Student: The target is the conjugal transfer protein TraJ from Dyella: MRHHKSQSCEVCERERPLKVYVTRSDRETITARAAMAGLPLSSFLARVALHTPIRCMVDHDMADAVLHLNVDVARVCEELKTWLATRPGEGASPEDIHQTLRELRALQQAMMVTISQICRPGYR

The starting design is a 69-residue minibinder: EEESETLASLLKEFKRLMKIFLRVLKRGIRIRRRGDDDDAIKRQRKVFEKIAEWLVKALRRIRRVLRSN

Here is the predicted structure of the unmutated complex.
Amino acid sequence: MRHHKSQSCEVCERERPLKVYVTRSDRETITARAAMAGLPLSSFLARVALHTPIRCMVDHDMADAVLHLNVDVARVCEELKTWLATRPGEGASPEDIHQTLRELRALQQAMMVTISQICRPGYR
Amino acid sequence: EEESETLASLLKEFKRLMKIFLRVLKRGIRIRRRGDDDDAIKRQRKVFEKIAEWLVKALRRIRRVLRSN
């Protein structure tokens, strides 16, 4: 009969070391911070990684707002293309509609860039 | 609220709101990269959500015109 608890691995042996690639300047900073804490480098990195909460800058409300806006932008783009093809000049010049289509595409790109940039670790 | 229902005027309002939205978005990135406190982030999130809501409403008005005729 197998008797194994995943939580009992608290006394498990250490695995192979993790590798971290950093700039020379960052290496010096990390090393100095470990020394200030009175910890070996490996212990410092492990403690910080295990106990520092990671803050994602994109929260649920921002993500929902971006997703809703992106859906509406896509729908408007398709409807504007149809309007341009079937009713040119009605209500707005074709130039205004083309410019709006370009700006809607730029908005979509800006939203995607923002989501990728906001999901970075927070700082103190 | 008084607004024009023409497609041209709705597109003009959308362009104005889009510029505001992009400015708010860029500010939000700077606040988070500086590591400002949680209250600053909460305040920026409310502003971002408000502007995003205004853009959605502006786009829905455009859609109504495009769908009505």

How does it sit?

Tutor: Its two helices lie against a largely helical surface. Helix 1 runs from target W83, G91 and A92 past L104 and L107 to I118. Helix 2 returns along target M62, L69 and V76 to W83. All structures and outcomes here are computed, and none has been checked by experiment.

Student: Take that as the reference, meaning the best design so far. What does N69->A do at the binder's C terminus, where asparagine makes a backbone hydrogen bond with target R87?

Tutor: Predicted affinity is about the same, and the reference stays. Alanine rests against target R87 without the hydrogen bond, which suggests that bond contributes little.

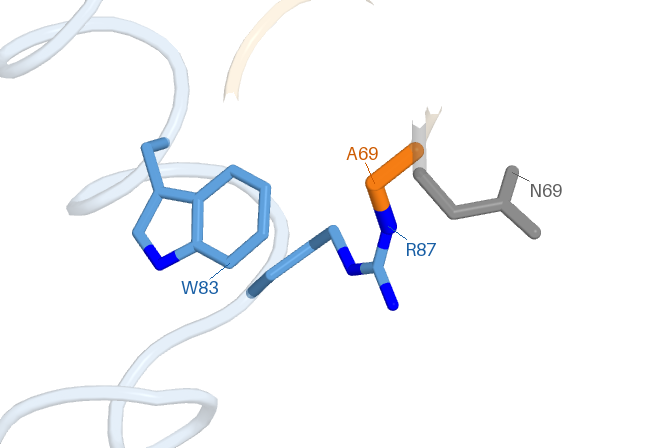
N69->A beside target W83 and R87, with the old side chain gray, the new one orange and target residues blue. Dashes in these pictures mark polar contacts in a single prediction; the text counts only contacts that most of the models share.

Student: F21 in helix 1 contacts target L69, L107 and M111. What about F21->P?

Tutor: The modelled interface deteriorates. Proline has no lasting contact, and binder I29 loses target T114. Removing a large nonpolar ring probably leaves a gap, and proline may also distort the helix.

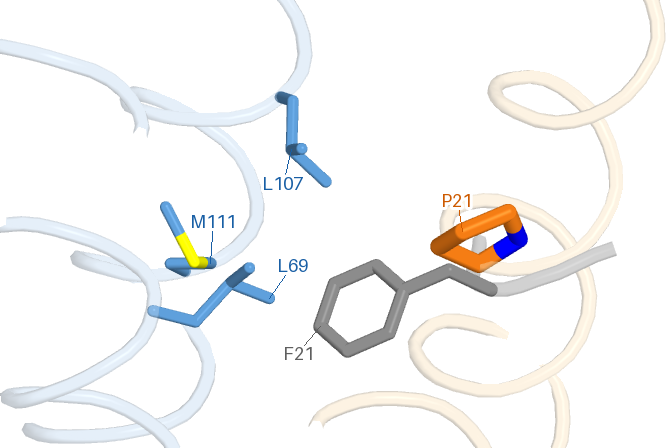
F21->P with target L69, L107 and M111.

Student: And L11->W + F21->Y? That changes the same phenylalanine and a helix 1 leucine lying against target T100.

Tutor: This design is far inferior by the score. The binder cannot be placed reliably, so there are no new contacts to interpret. Tryptophan's bulk or a buried tyrosine hydroxyl could be responsible, but neither is tested alone.

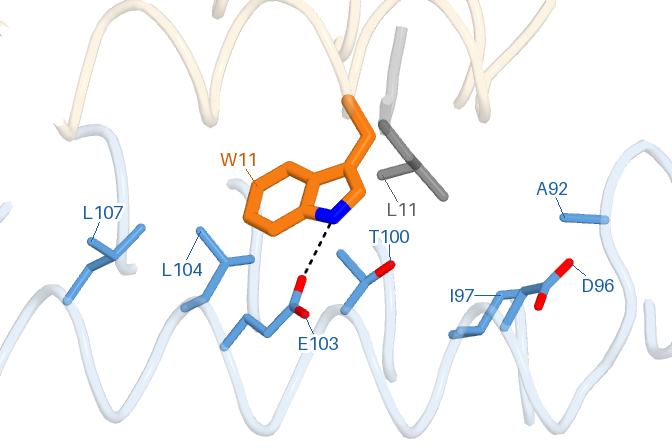
L11->W near target A92, I97, T100 and L104.

Student: R63 in helix 2 touches target V76, forms a salt bridge with E79 and lies against the like-charged R75. How does R63->E fare?

Tutor: Predicted affinity is lower. Glutamate keeps target V76 and pairs with R75, but gives up E79. Arginine's salt bridge and broader packing seem worth more than relief from the repulsion.

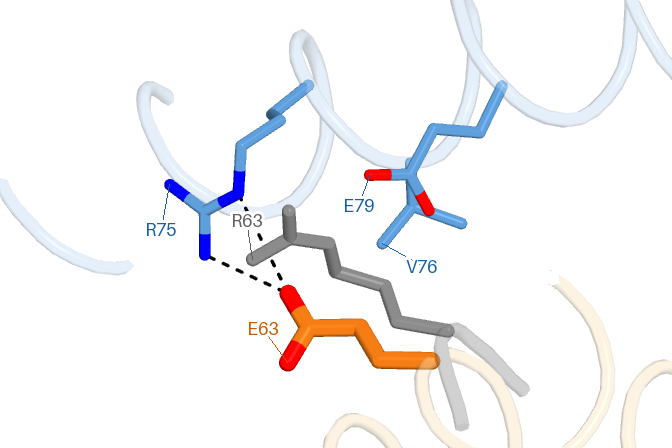
R63->E with target R75, V76 and E79.

Student: What happens with L25->M, where the helix 1 leucine meets target T114?

Tutor: The calculation shows no real preference, so leucine stays. Methionine reaches target M62 and M111 as well as T114, but touching more residues brings no evident benefit here.

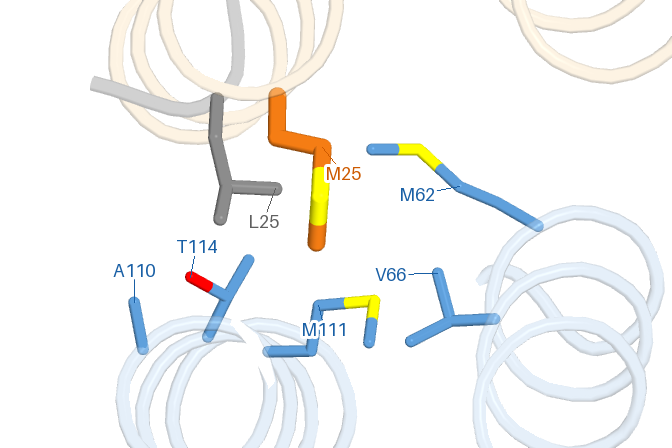
L25->M among target M62, M111 and T114.

Student: D38 in helix 2 has a salt bridge with target R55. What comes of D38->E?

Tutor: The modelled interface holds level, and the reference is unchanged. The longer acid finds no steady partner, so this peripheral bridge appears dispensable.

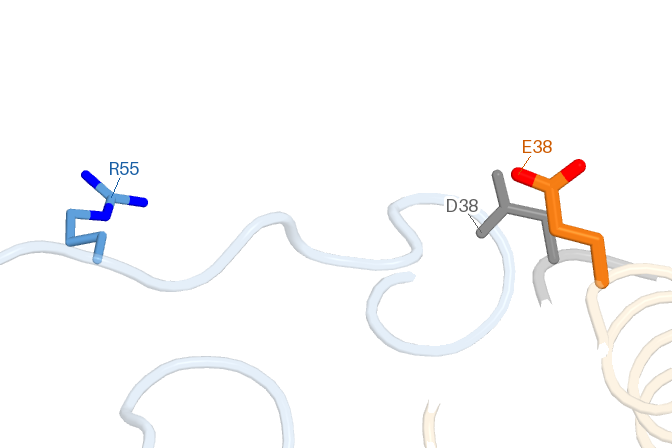
D38->E with target R55.

Student: F48 in helix 2 lies on target M62, A65 and V66. What about F48->W?

Tutor: The modelled interface improves, and this design becomes the reference. Tryptophan contacts target D61, M62 and A65, and its broader ring plausibly covers this patch more fully. Binder E49 also no longer sits near the like-charged target D61, while binder K15 gains a hydrogen bond to target T100, so some benefit may be indirect.

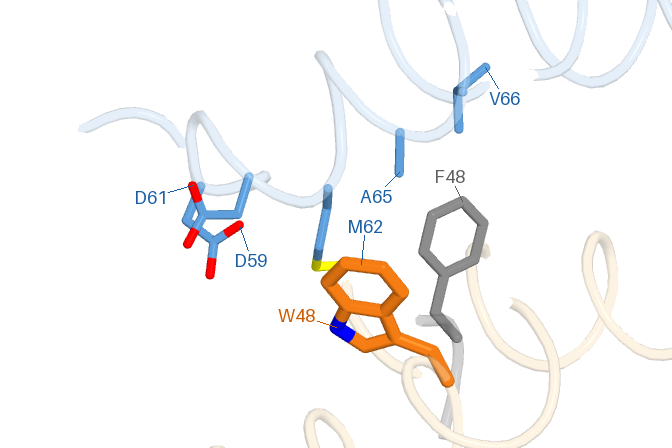
F48->W against target D61, M62, A65 and V66.

Student: With W48 carried forward, consider I29->M + R34->V in helix 1. The isoleucine touches target T114, and the arginine has no regular partner.

Tutor: The pair is disfavored by the calculation. Methionine spans target T114, Q117 and I118, while valine stays clear of the target. These contacts don't explain the decline, and neither replacement can be singled out.

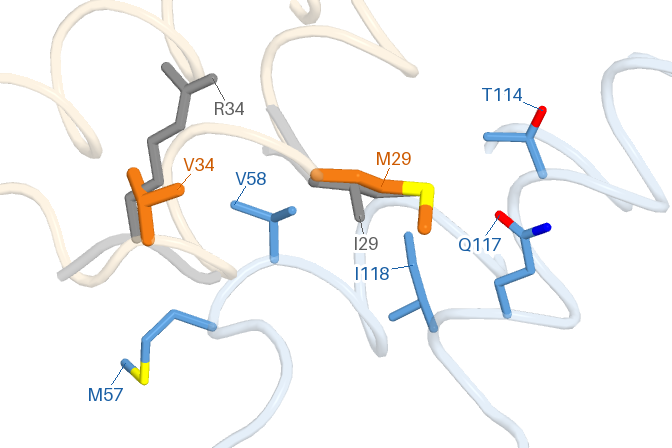
I29->M + R34->V with target T114, Q117 and I118.

Student: In this reference, binder L25 touches target M62, T114 and I115. How does L25->M behave here?

Tutor: It is inferior by the score. Methionine keeps target T114 and I115 but trades M62 for V66. Since the same replacement is neutral alongside binder F48, its effect seems to depend on the surrounding packing.

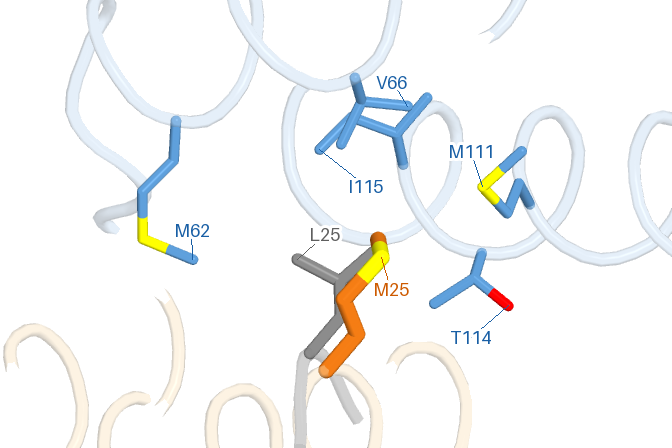
L25->M with target M62, V66, T114 and I115.

Student: What about L25->P + L59->Q? Besides that same leucine, it changes one in helix 2 that contacts target D72 and V76.

Tutor: Predicted affinity is lower for this pair. Proline makes no stable contact, and glutamine retains only target D72. Both helices lose nonpolar packing and proline may bend helix 1, though each replacement's share is unknown.

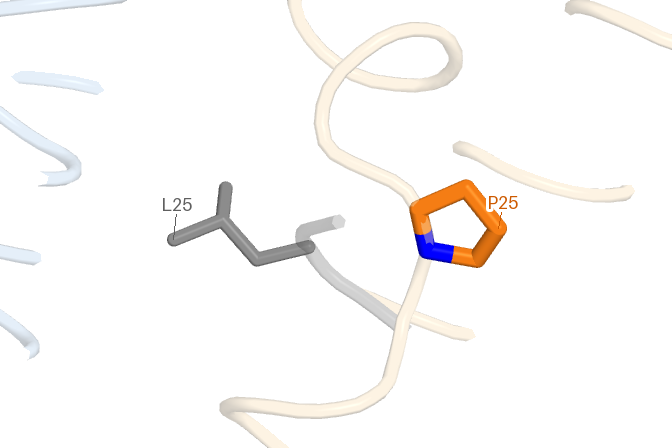
L25->P, with the old binder overlaid on the new pose and no target residue near enough to draw.

Student: R45 in helix 2 forms salt bridges with target D59 and D61. What does R45->K do?

Tutor: The score hardly moves, and arginine remains. Lysine bridges to both acids too, suggesting that positive charge matters more here than the group carrying it.

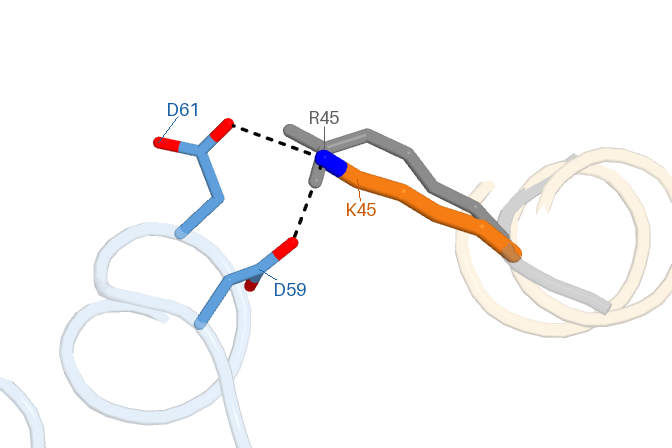
R45->K facing target D59 and D61.

Student: And R32->V + R33->K in helix 1? The first arginine pairs with target D59, and the second only grazes target Q117 and Y123.

Tutor: The modelled interface deteriorates. Valine just brushes target D59 and I118, and lysine has no persistent contact. The lost salt bridge is a plausible cause, although the two replacements are not separated.

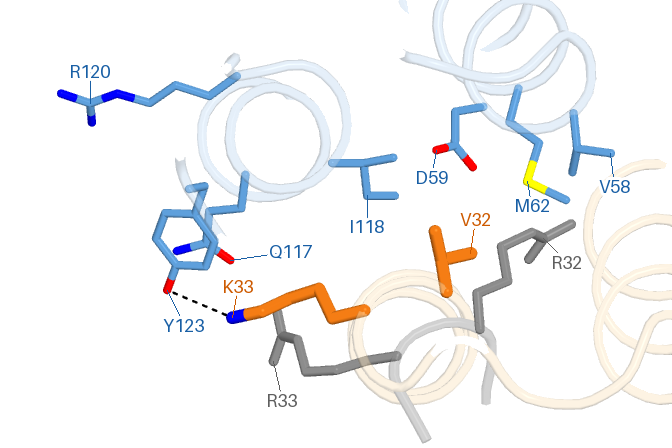
R32->V + R33->K near target D59, Q117, I118 and Y123.

Student: R64 in helix 2 has no consistent contact with the target. What follows from R64->E?

Tutor: Predicted affinity is essentially unchanged, and the reference stands. Glutamate has no partner either, which probably explains why the charge reversal is tolerated.

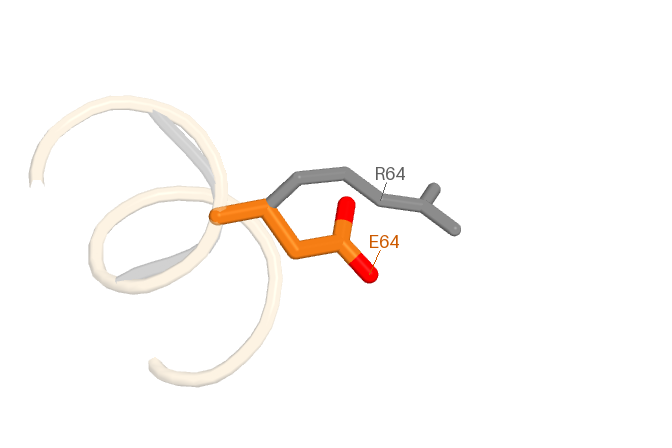
R64->E, with no target residue close enough to show.

Student: L22 in helix 1 sits against target A110 and M111. How does L22->F fare?

Tutor: The calculation disfavors it. The ring contacts target L107 and A110 but not M111, and binder L25 loses target I115. A rigid aromatic group may fit poorly here and disturb its neighbors.

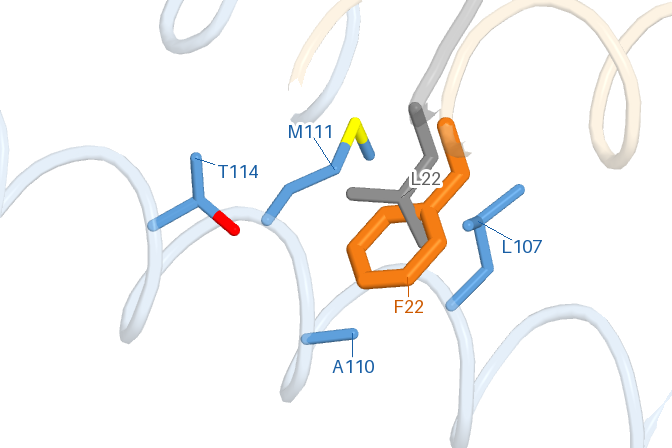
L22->F beside target L107, A110 and M111.

Student: Early in helix 1, L7 nestles against target W83, G91 and A92. What about L7->Y?

Tutor: Predicted affinity is much lower. No dependable arrangement of the complex emerges, so the reason is a guess: the space between the target's tryptophan and loop may be too tight for tyrosine.

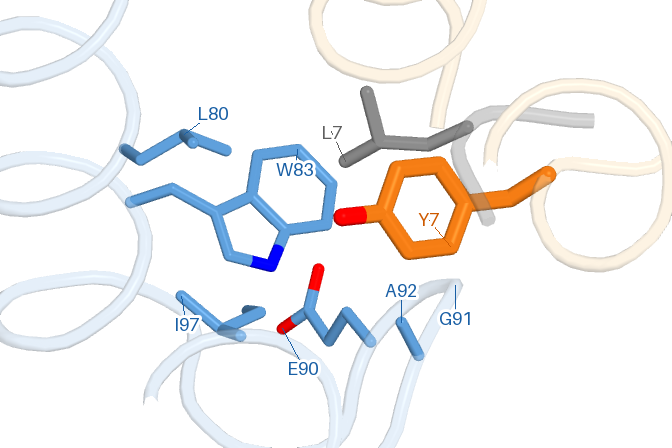
L7->Y near target W83, G91 and A92.

Student: L66 in helix 2 touches target E79, L80 and W83. What does L66->Y do?

Tutor: The modelled interface deteriorates sharply. Tyrosine keeps target E79 and W83 but loses L80. Binder R63 also loses target V76, and binder I29 loses target T114, so the large ring may be shifting the whole binder.

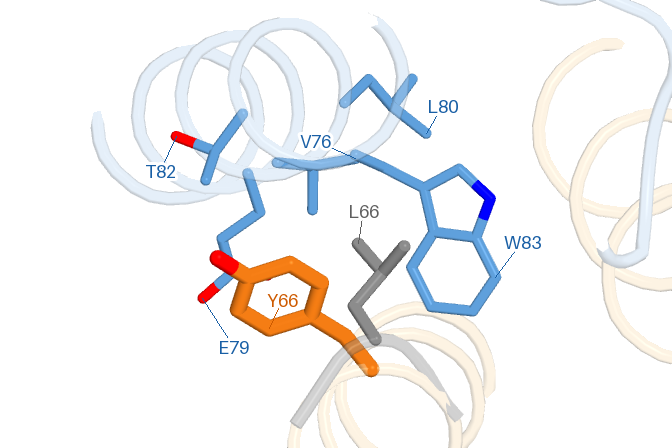
L66->Y with target E79, L80 and W83.

Student: Consider F14->L + L25->M in helix 1. The phenylalanine contacts target V73 and L104, and the leucine meets target M62, T114 and I115.

Tutor: This design is superior by the score and becomes the reference. Binder L14 keeps target L104, and binder M25 lies on target M111 and T114. Between them, binder F21 and L22 both gain target L107. Because L25->M alone is disfavored on the same reference, F14->L appears to supply the benefit, by itself or together with methionine. Perhaps the smaller side chain lets helix 1 settle more snugly.

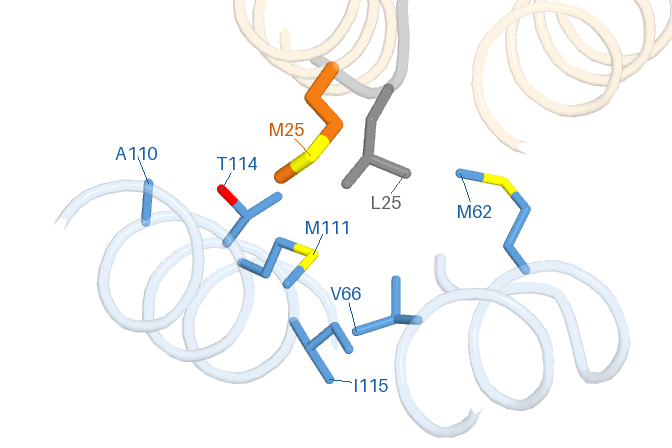
L25->M with target M62, M111, T114 and I115.

Student: On that reference, what about E1->S + E5->K? Both glutamates are at the binder's N-terminal end, without steady target partners.

Tutor: The calculation rates it about equal, so neither is kept. The new residues also stay off the target, and charge at this end seems to matter little.

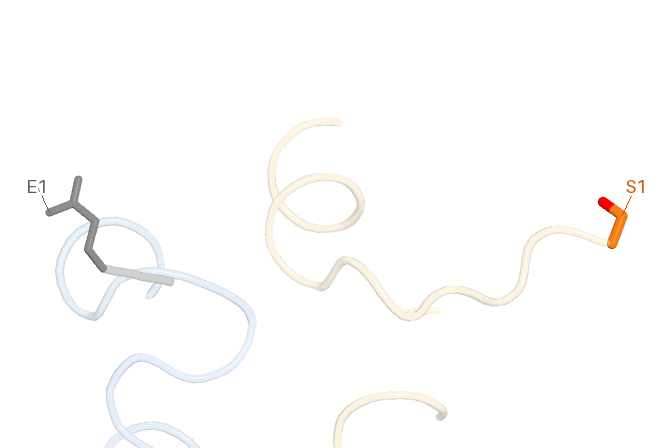
E1->S, with the old binder superimposed on the new pose and no target residue in drawing range.

Student: And L66->V, where the binder's leucine still touches target E79, L80 and W83?

Tutor: Predicted affinity stays about level, and leucine is retained. Valine keeps target E79 and W83 and loses L80, while binder L11 picks up target L80 and I97. Tyrosine loses the same contact, so its penalty more likely comes from its bulk or hydroxyl group.

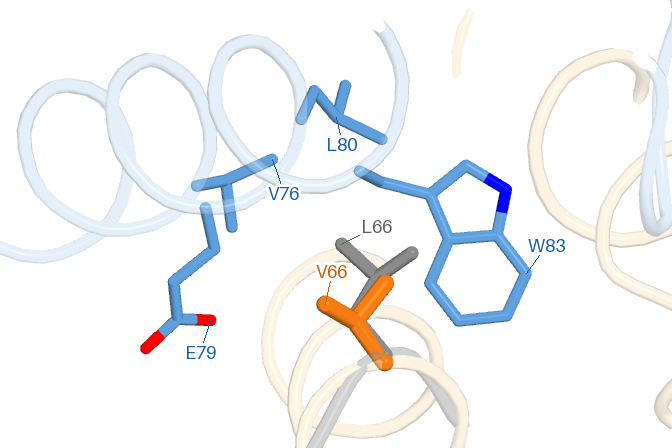
L66->V beside target E79, L80 and W83.

Student: Which design is best overall?

Tutor: The one carrying F14->L + L25->M + F48->W. It is superior to the start by the score, and its interface is predicted with confidence.

Its sequence is: EEESETLASLLKELKRLMKIFLRVMKRGIRIRRRGDDDDAIKRQRKVWEKIAEWLVKALRRIRRVLRSN

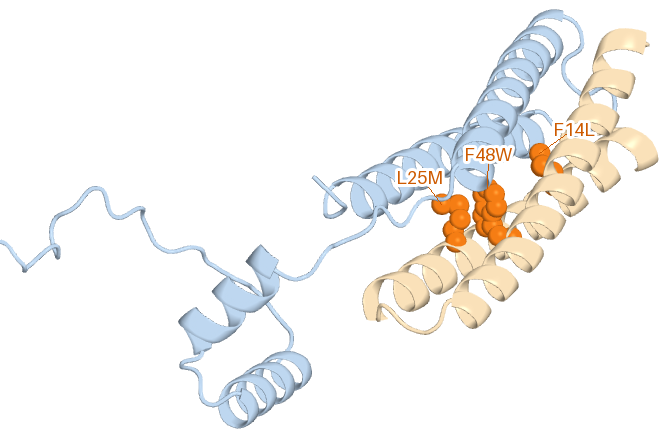
The whole final complex, with the target pale blue, the binder pale orange and the side chains from F14->L + L25->M + F48->W as orange spheres.

Student: So what does this target want from a binder?

Tutor: The predictions favor a nonpolar face across both helices, with side chains sized to each site. On helix 1, that means leucine at 7 and 11, phenylalanine at 21 against target L69, L107 and M111, and leucine at 22. Leucine at 14 is favored together with methionine at 25, though methionine alone brings no gain. On helix 2, tryptophan at 48 suits the patch around target M62 and A65. Binder L55 and L59 continue the nonpolar strip, although neither is varied alone, and position 66 accepts leucine or valine.

Around that face, the calculation is content with either arginine or lysine at binder 45 and prefers arginine to glutamate at 63, opposite target E79. Arginine at binder 32, paired with target D59, is probably worth keeping. Binder positions 1, 5, 38, 64 and 69 tolerate the replacements tried. The predictions argue against proline in the contact-making stretch of helix 1, tyrosine at 7 or 66 beside target W83, phenylalanine at 22, and the pairing of tryptophan at 11 with tyrosine at 21.